How does a nanobody grip a surface where acidic side chains sit right beside hydrophobic ones? This site, on the Stage 0 sporulation protein A homolog from Lachnobacterium bovis, mixes both across strands, helices and loops. Covering the nonpolar groups tends to strip water from the charges, which then need new partners.

Target sequence: MINVAVCDDEKLFLKMMKRYIERYFELRNIDYSIECFDSGKDLISISSGLSGFDIVFLDINMEDVDGIDVAKEIRKYSSSVFIVFVTAYIKYSLEGLRSMLSGIF

Starting nanobody: DVQLVESGGGSVQAGGSLRLSCAASGRTVSTYIFAWFRQAPGKEREFVVAIIWRLRISSYADSVKGRFTISVDNAKDTVYLQMNSLKPEDTAVYYCAAGEGFSRRVEKYDYWGLGTQVTVSS

Predicted complex (target, then binder):
Amino acid sequence: MINVAVCDDEKLFLKMMKRYIERYFELRNIDYSIECFDSGKDLISISSGLSGFDIVFLDINMEDVDGIDVAKEIRKYSSSVFIVFVTAYIKYSLEGLRSMLSGIF
Amino acid sequence: DVQLVESGGGSVQAGGSLRLSCAASGRTVSTYIFAWFRQAPGKEREFVVAIIWRLRISSYADSVKGRFTISVDNAKDTVYLQMNSLKPEDTAVYYCAAGEGFSRRVEKYDYWGLGTQVTVSS
């Protein structure tokens, strides 16, 4: 079972990423969970609970906090979580999203 | 859709304890984020705690950290809030809420109970 977090302050992107990840895992019969965070501060507020995620998809350019700073906070609680930074190019490119998911899994 | 019913509120002396229950019914309740919010008279509804049910991951407001504990019971589809070392400042109506994503903001939760009163006397 793969526990996934998706963090982006853009609601439409959160929904799109969730749908793509769900489709990817379901087509491959992989057990998963996905939790969405629409703010970097909400994500890091779970503190030690961050170690419960295997993969975090993290937008760099969020209004409340820089995604790089969020990643630094995540590392305080988990050295093993796989952090995937999502750039504007990847977010708005169908080929970019497909390639990103294929490269991770 | 999810229906939420709070219980367990009441009156207690400062330093005392109460345990609130939020019975959840509806579609698969374990896929939601559950939260407790509270509202004192004349104040805005404020965040107390939220839990990601499936993962048992929780986050608390600073004002309650170390005194309150959230938990879930899959068998009863119930969320609990154990409140210890209660202070007069904890006096409020406590609301159970459910939503699809984790947030400390009240507007991100779609389903709400009617609330249960907690009164802490000095």
């Amino acid at each position: 079972m793969i526990n996934v977090a998706v963090c982006d302050d853009e609601k439409l992107f959160l929904k799109m990423m969730k749908r793509y990840i769900e489709r990817y895992f379901e087509l491959r019969n992989i057990d998963y969970s996905i939790e969405c965070f629409d703010s970097g501060k909400d994500l890091i507020s779970i503190s030690s609970g961050l170690s419960g995620f295997d993969i975090v998809f993290l937008d760099i350019n969020m209004e409340d906090v820089d995604g790089i700073d969020v990643a630094k906070e995540i590392r305080k609680y988990s050295s093993s979580v796989f952090i995937v930074f999502v750039t504007a190019y990847i977010k708005y490119s169908l080929e970019g999203l497909r390639s990103m998911l294929s490269g991770i899994f | 859709d999810v229906q939420l019913v709070e219980s367990g509120g009441g009156s207690v002396q400062a330093g005392g304890s109460l345990r609130l229950s939020c019975a959840a019914s509806g579609r698969t309740v374990s896929t939601y984020i559950f939260a407790w919010f509270r509202q004192a008279p004349g104040k805005e509804r404020e965040f107390v705690v939220a839990i990601i049910w499936r993962l048992r991951i929780s986050s608390y407001a600073d004002s309650v950290k170390g005194r309150f504990t959230i938990s879930v019971d899959n068998a009863k589809d119930t969320v609990y809030l154990q409140m210890n070392s209660l202070k007069p400042e904890d006096t409020a109506v406590y609301y159970c809420a459910a939503g699809e994503g984790f947030s400390r903001r009240v507007e991100k939760y779609d389903y709400w109970g009617l609330g249960t009163q907690v009164t802490v006397s000095s």

None of these designs has been made or assayed, so every structure and outcome is a computed prediction. Numbering runs sequentially along each chain, without an antibody scheme. Each round edits the incumbent, the best design so far, and only a predicted improvement replaces it. Residues are the nanobody's unless marked as the target's.

## Round 1

What do T28N, L55R and G101A do together?

Prediction: Binding is expected to stay about the same. In CDR2, R55 keeps leucine's contacts with target N3 and F53, reaches target E35 and hydrogen bonds to target N3 and S33, but I57 loses target F53. In CDR3, A101 settles against target C36. Position 28, in CDR1, has no lasting partner either way.

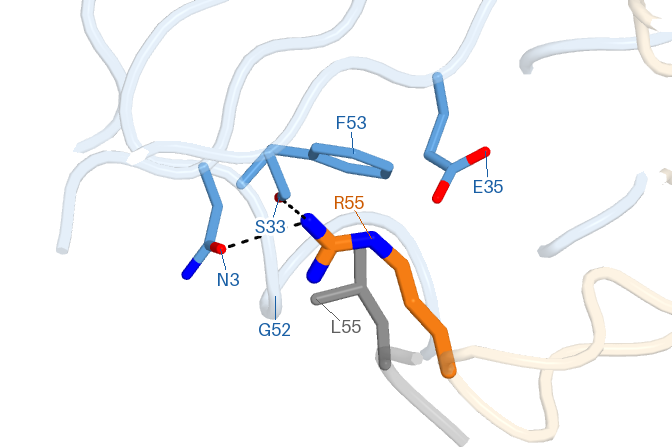
L55R, with the old side chain gray and the new one orange, beside target N3, S33, E35 and F53 in blue. Each close-up shows one of several predicted models, with close polar atoms joined by dashes; the description keeps to bonds found in a majority of the models.

## Round 2

How does L55R fare alongside K108R?

Prediction: The pair is predicted to leave binding essentially unchanged. R55 hydrogen bonds to target N3 and the target G52 backbone, while R108 in CDR3 preserves lysine's salt bridge to target D38. Lost contacts at I57 and S59 may offset the gains.

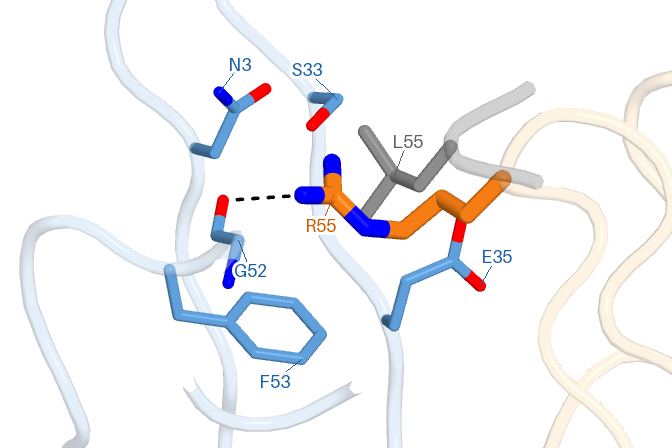
L55R near target N3, E35, G52 and F53.

## Round 3

What if F102L joins L55R and K108R?

Prediction: The trio is predicted to impair binding. F102, in CDR3, pairs its backbone with target C36 and lies against target F37, D42 and I46. No reliable structure emerges, but only F102L separates this from round 2, suggesting that the ring matters in this setting.

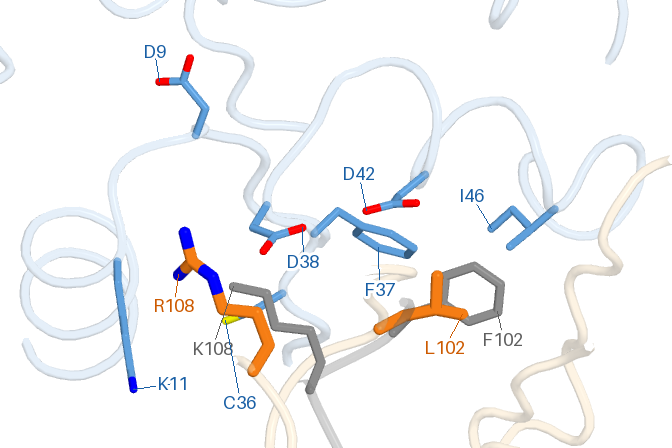
F102L and K108R with target C36, F37, D38 and I46.

## Round 4

What follows from I57V, S58D and F102M?

Prediction: These edits are predicted to destabilize the complex severely. I57, in CDR2, covers target I46, G49 and F53, while S58 only grazes target I46. Altering two hydrophobic contacts while adding an acid may be costly, though the new arrangement is too uncertain to tell.

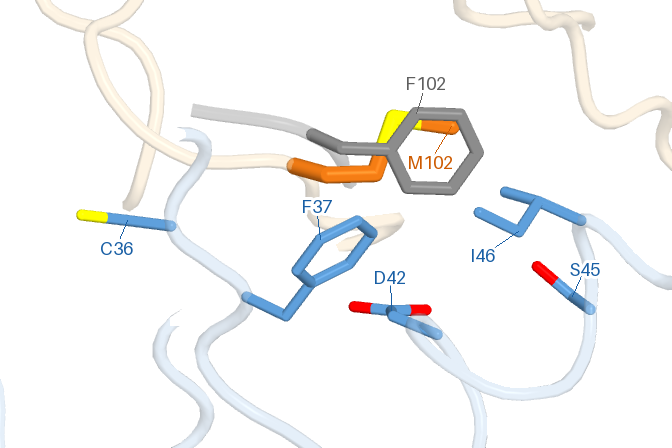
F102M beside target F37, D42 and I46.

## Round 5

How about S58A with F102L?

Prediction: The pair is predicted to impair binding greatly, and the nanobody cannot be placed reliably. Since S58 hardly meets the target, losing the ring from target F37 and I46 is the likelier cause.

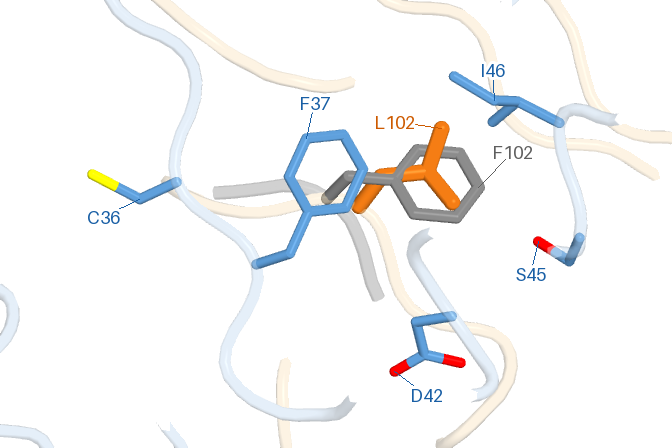
F102L beside target C36, F37 and I46.

## Round 6

And I57T with F102L?

Prediction: This combination is predicted to destabilize the complex. Threonine brings a hydroxyl to the nonpolar patch around target I46, and leucine offers less surface than phenylalanine. Either could hurt, but there is no dependable structure to inspect.

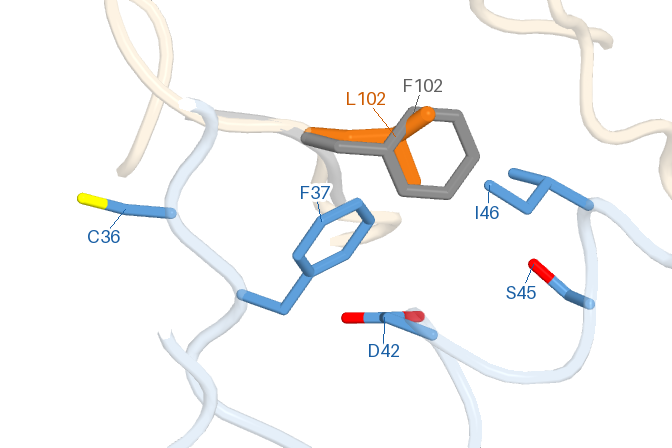
F102L near target F37, S45 and I46.

## Round 7

Where do I52F, I57V and S103T lead?

Prediction: They are predicted to impair binding sharply. In the incumbent, I52 of CDR2 rests on target E35, I57 covers target I46, and S103 of CDR3 hydrogen bonds to target D42. Reshaping all three might spoil the fit, but the new contacts are unresolved.

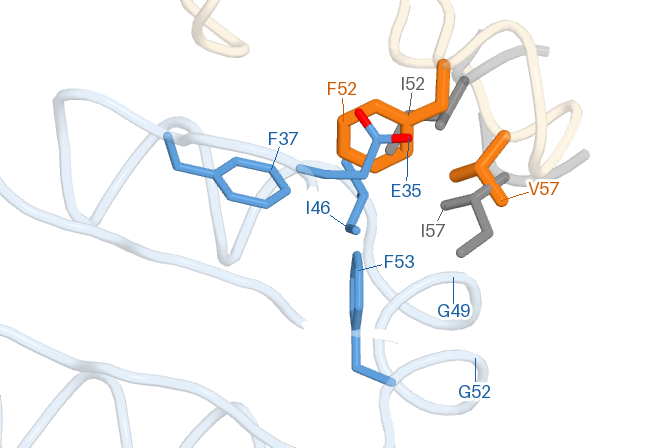
I52F and I57V with target E35, F37, I46 and F53.

## Round 8

What happens with L55R, G101A and K108R?

Prediction: Together they are predicted to improve binding, and all three enter the incumbent. Unlike leucine, R55 forms a salt bridge with target E35 and hydrogen bonds to target N3 and S33, while still touching target F53. A101 rests on target C36, which glycine only brushed. R108 keeps the bridge to target D38 and adds a hydrogen bond to the target D9 backbone.

Only G101A distinguishes this from round 2, so the methyl group appears to help in this company, perhaps by filling a gap or stiffening the loop.

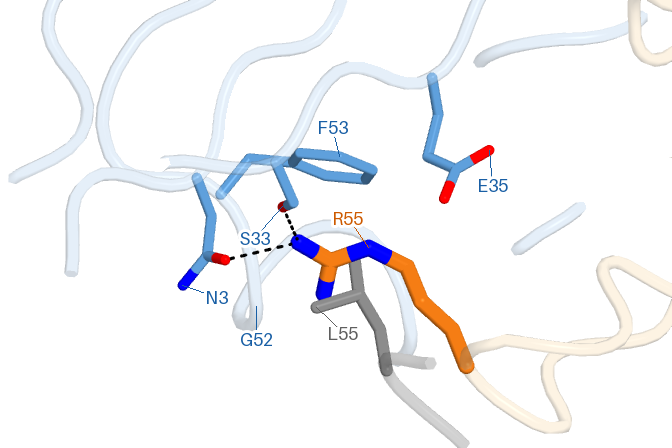
L55R among target N3, S33, E35 and F53.

## Round 9

What would you expect from I57A, F102M and R104E?

Prediction: Modelled binding hardly moves. A57 keeps target I46 but loses target G49, and M102 retains backbone bonds to target C36 and D38. In CDR3, E104 trades arginine's salt bridge with target D42 for one with target K41, which may compensate for placing two acids close together.

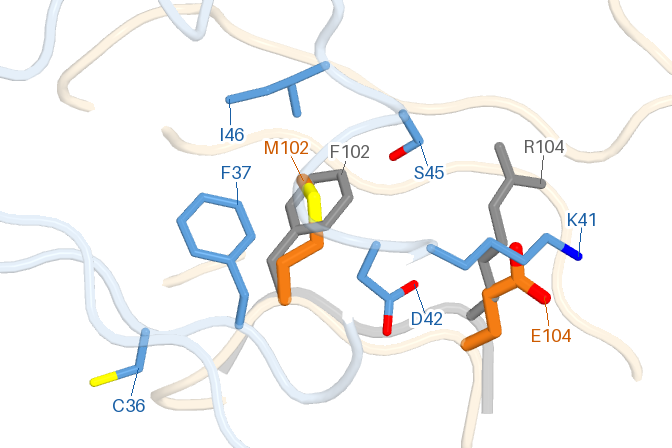
F102M and R104E near target F37, K41 and D42.

## Round 10

How does CDR3 take E100N, A101V and F102Y?

Prediction: The set is predicted to impair binding. Position 100 stays marginal, and V101 extends to target L14, F37 and D38. However, Y102 loses the backbone bond to target D38, R108 its bond to target D9, and D110 its salt bridge to target K11. Added bulk may shift the loop out of alignment.

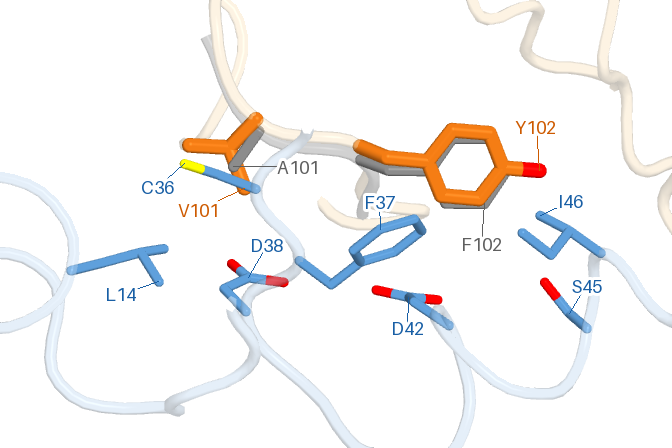
F102Y and A101V with target L14, C36, F37 and D38.

## Round 11

What comes of R105L and R108L?

Prediction: The two leucines are predicted to destabilize the complex greatly. Both CDR3 arginines form salt bridges with target D38, which leucine cannot do. Leaving that acid unpaired is a plausible cause, although the variant has no trustworthy placement.

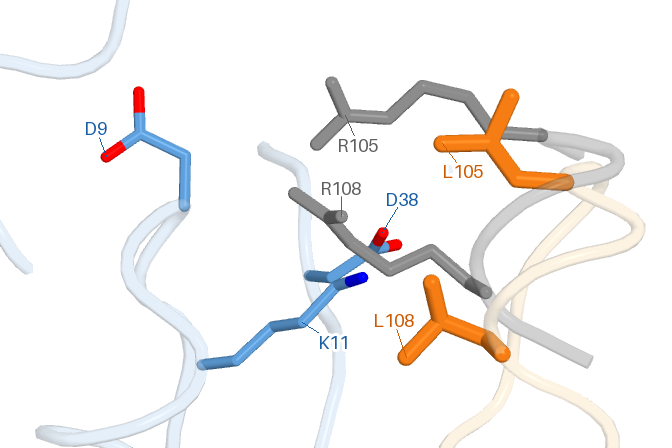
R108L and R105L near target D9, K11 and D38.

## Round 12

What do I57V and F102L do to this incumbent?

Prediction: They are predicted to stabilize the complex, and both are carried forward. V57 still touches target I46 and G49. L102 keeps both backbone bonds and its contacts with target F37 and D42, giving up target I46.

These contacts do not explain the gain. Both edits appear in earlier losing designs, so their effect may depend on neighbours such as A101.

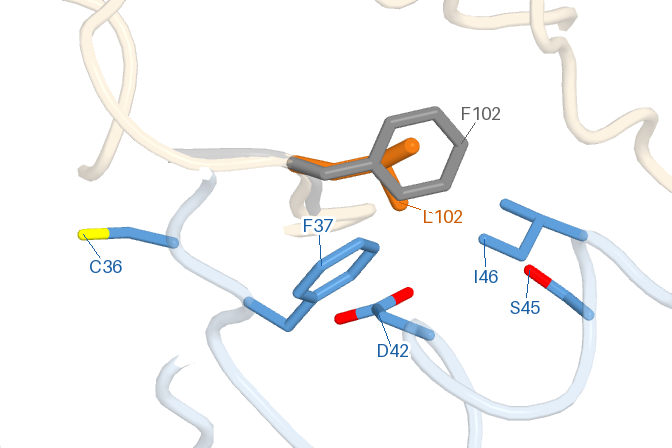
F102L with target C36, F37, D42 and I46.

## Round 13

What about R55L, L102F and R108G?

Prediction: These are predicted to impair binding heavily. F102 regains target I46, but L55 retains only target F53, and G108 gives up the bonds to target D9 and D38. Losing both arginines' polar contacts probably outweighs anything the ring restores.

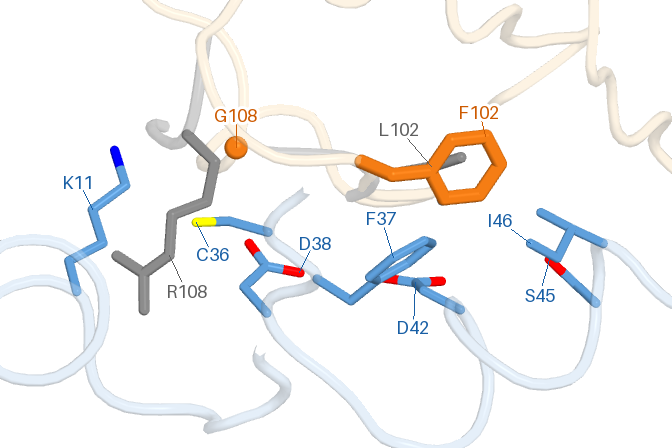
L102F and R108G near target K11, F37, D38 and I46.

## Round 14

How do R104K and R108W compare with the incumbent?

Prediction: The pair is predicted to destabilize the complex. K104 preserves the salt bridge to target D42. W108 spreads across target D9, E10, K11, L14 and D38, but lacks arginine's salt bridge and hydrogen bond. Broader contact seems a poor substitute for matching charge.

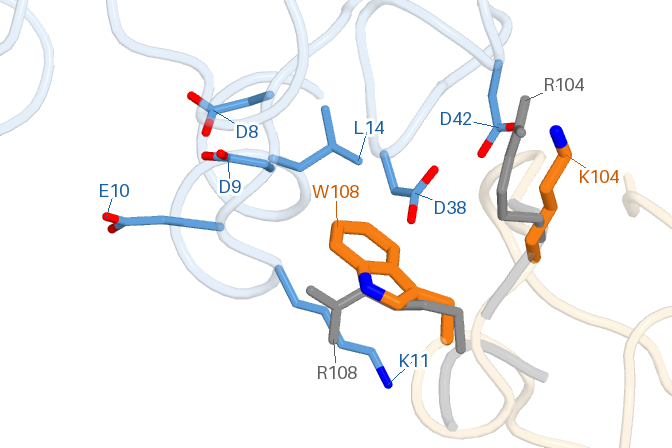
R108W and R104K with target D9, K11, D38 and D42.

## Round 15

What is the effect of I33V and S58A?

Prediction: Computed binding stays roughly level. In CDR1, V33 loses isoleucine's faint contact with target E35, while A58, like serine, only skims target S45 and I46. Neither position appears to bear much load.

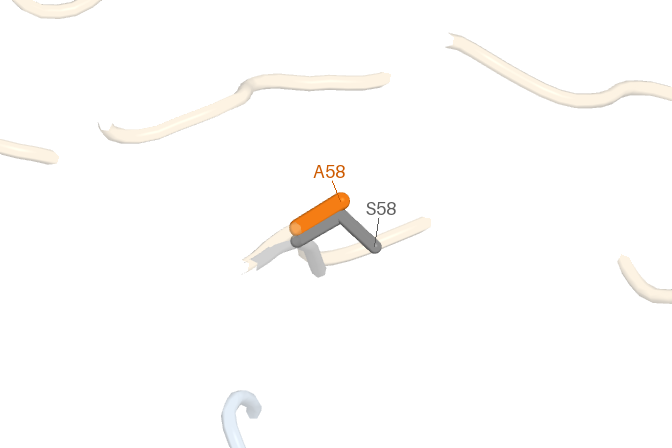
S58A, with no target residue close enough to draw.

## Round 16

How does CDR2 respond to I52K and R55M?

Prediction: The edits are predicted to destabilize the complex markedly. Lysine puts a charge where I52 lies against target E35 and F37, and methionine cannot reproduce R55's hydrogen bonds. Either may contribute, but the resulting geometry is uncertain.

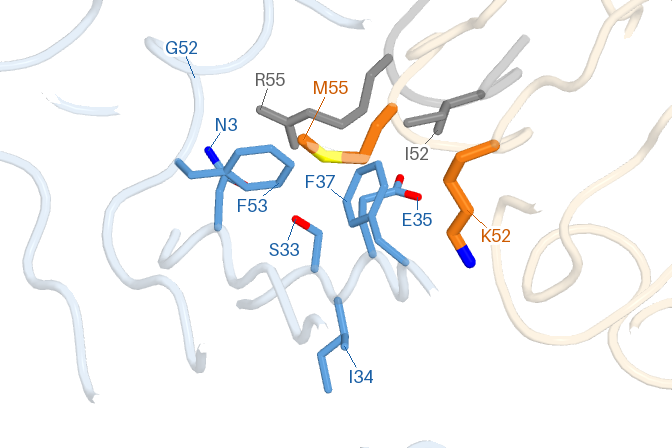
R55M and I52K among target N3, S33, E35 and F37.

## Round 17

What do I33V, G99S and R104Q bring?

Prediction: They are predicted to improve binding, and the incumbent takes all three. Neither V33 nor position 99 in CDR3 holds a steady contact. Q104 hydrogen bonds to target D42 through its own backbone, in place of arginine's salt bridge. The contacts leave the gain unexplained, and no single edit can claim it.

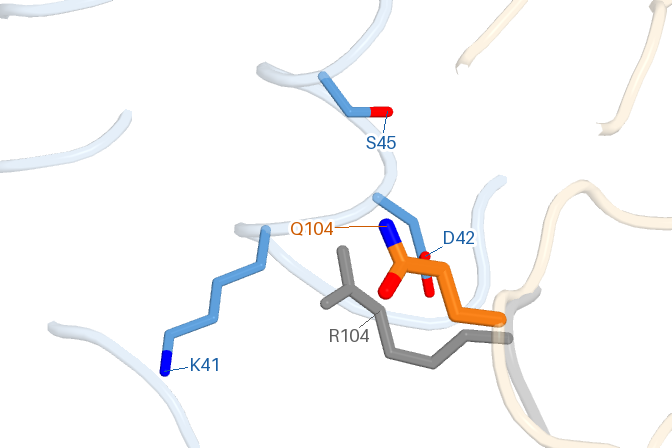
R104Q beside target K41, D42 and S45.

## Round 18

What results from I52F, S58R and S103R?

Prediction: This trio is predicted to impair binding severely. F52 keeps isoleucine's partners, and R58 stays peripheral. R103 replaces serine's hydrogen bond to target D38 with a salt bridge, but approaches the positive target K11. Meanwhile, R55 loses its hydrogen bonds. Repulsion and a disturbed CDR2 could both be responsible.

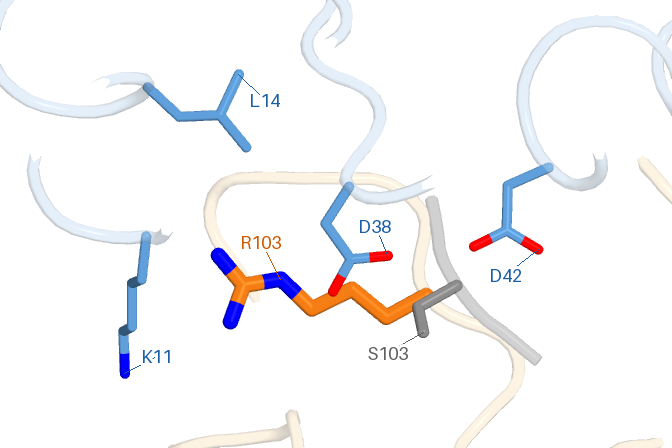
S103R near target K11, L14, D38 and D42.

## Round 19

Where do R55W and S59A leave the complex?

Prediction: They are predicted to destabilize it greatly. Tryptophan cannot supply R55's salt bridge to target E35, and alanine lacks the hydroxyl that S59, in CDR2, offers target S45. These losses are likely causes, though no credible structure confirms them.

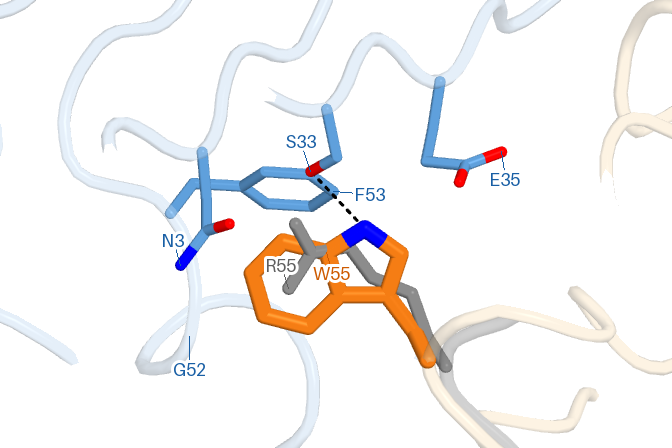
R55W beside target N3, S33, E35 and F53.

## What the target wants

The best design overall comes from round 17 and carries I33V, L55R, I57V, G99S, G101A, F102L, R104Q and K108R. Together these are predicted to improve binding greatly over the start, with moderate confidence in the modelled interface.

Final nanobody: DVQLVESGGGSVQAGGSLRLSCAASGRTVSTYVFAWFRQAPGKEREFVVAIIWRRRVSSYADSVKGRFTISVDNAKDTVYLQMNSLKPEDTAVYYCAASEALSQRVERYDYWGLGTQVTVSS

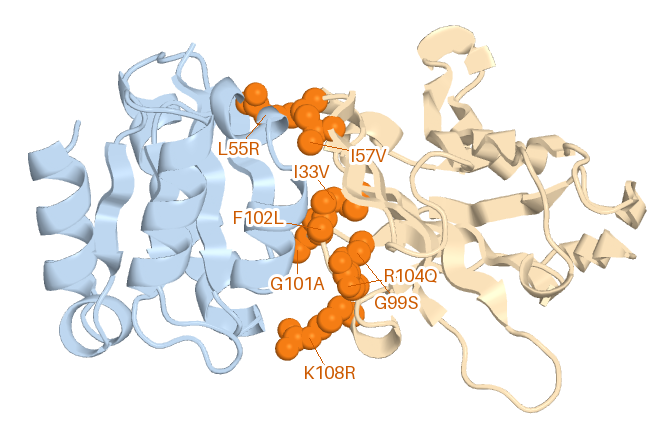
The final complex, with the target pale blue, the nanobody pale orange and side chains that differ from the start as orange spheres.

In CDR2, the predictions favor arginine at 55, which can lie against target F53 while bonding to target N3, S33 and E35. Around it they favor aliphatic side chains at 52 and 57, facing target F37 and I46 respectively, and a hydroxyl at 59 for target S45.

In CDR3, they favor a small alanine at 101 and a hydrophobic residue at 102 whose backbone pairs with target C36 and D38. The preferred side chain at 102 appears to depend on its surroundings. Arginines at 105 and 108 suit target D38, whereas 104 need not be charged.

Because the edits come in groups, the cautions are inferences. The predictions disfavor removing the positive charges around target D38, replacing R55 with a nonpolar residue, and adding bulk at 52, 101 or 103, particularly a positive charge beside target K11.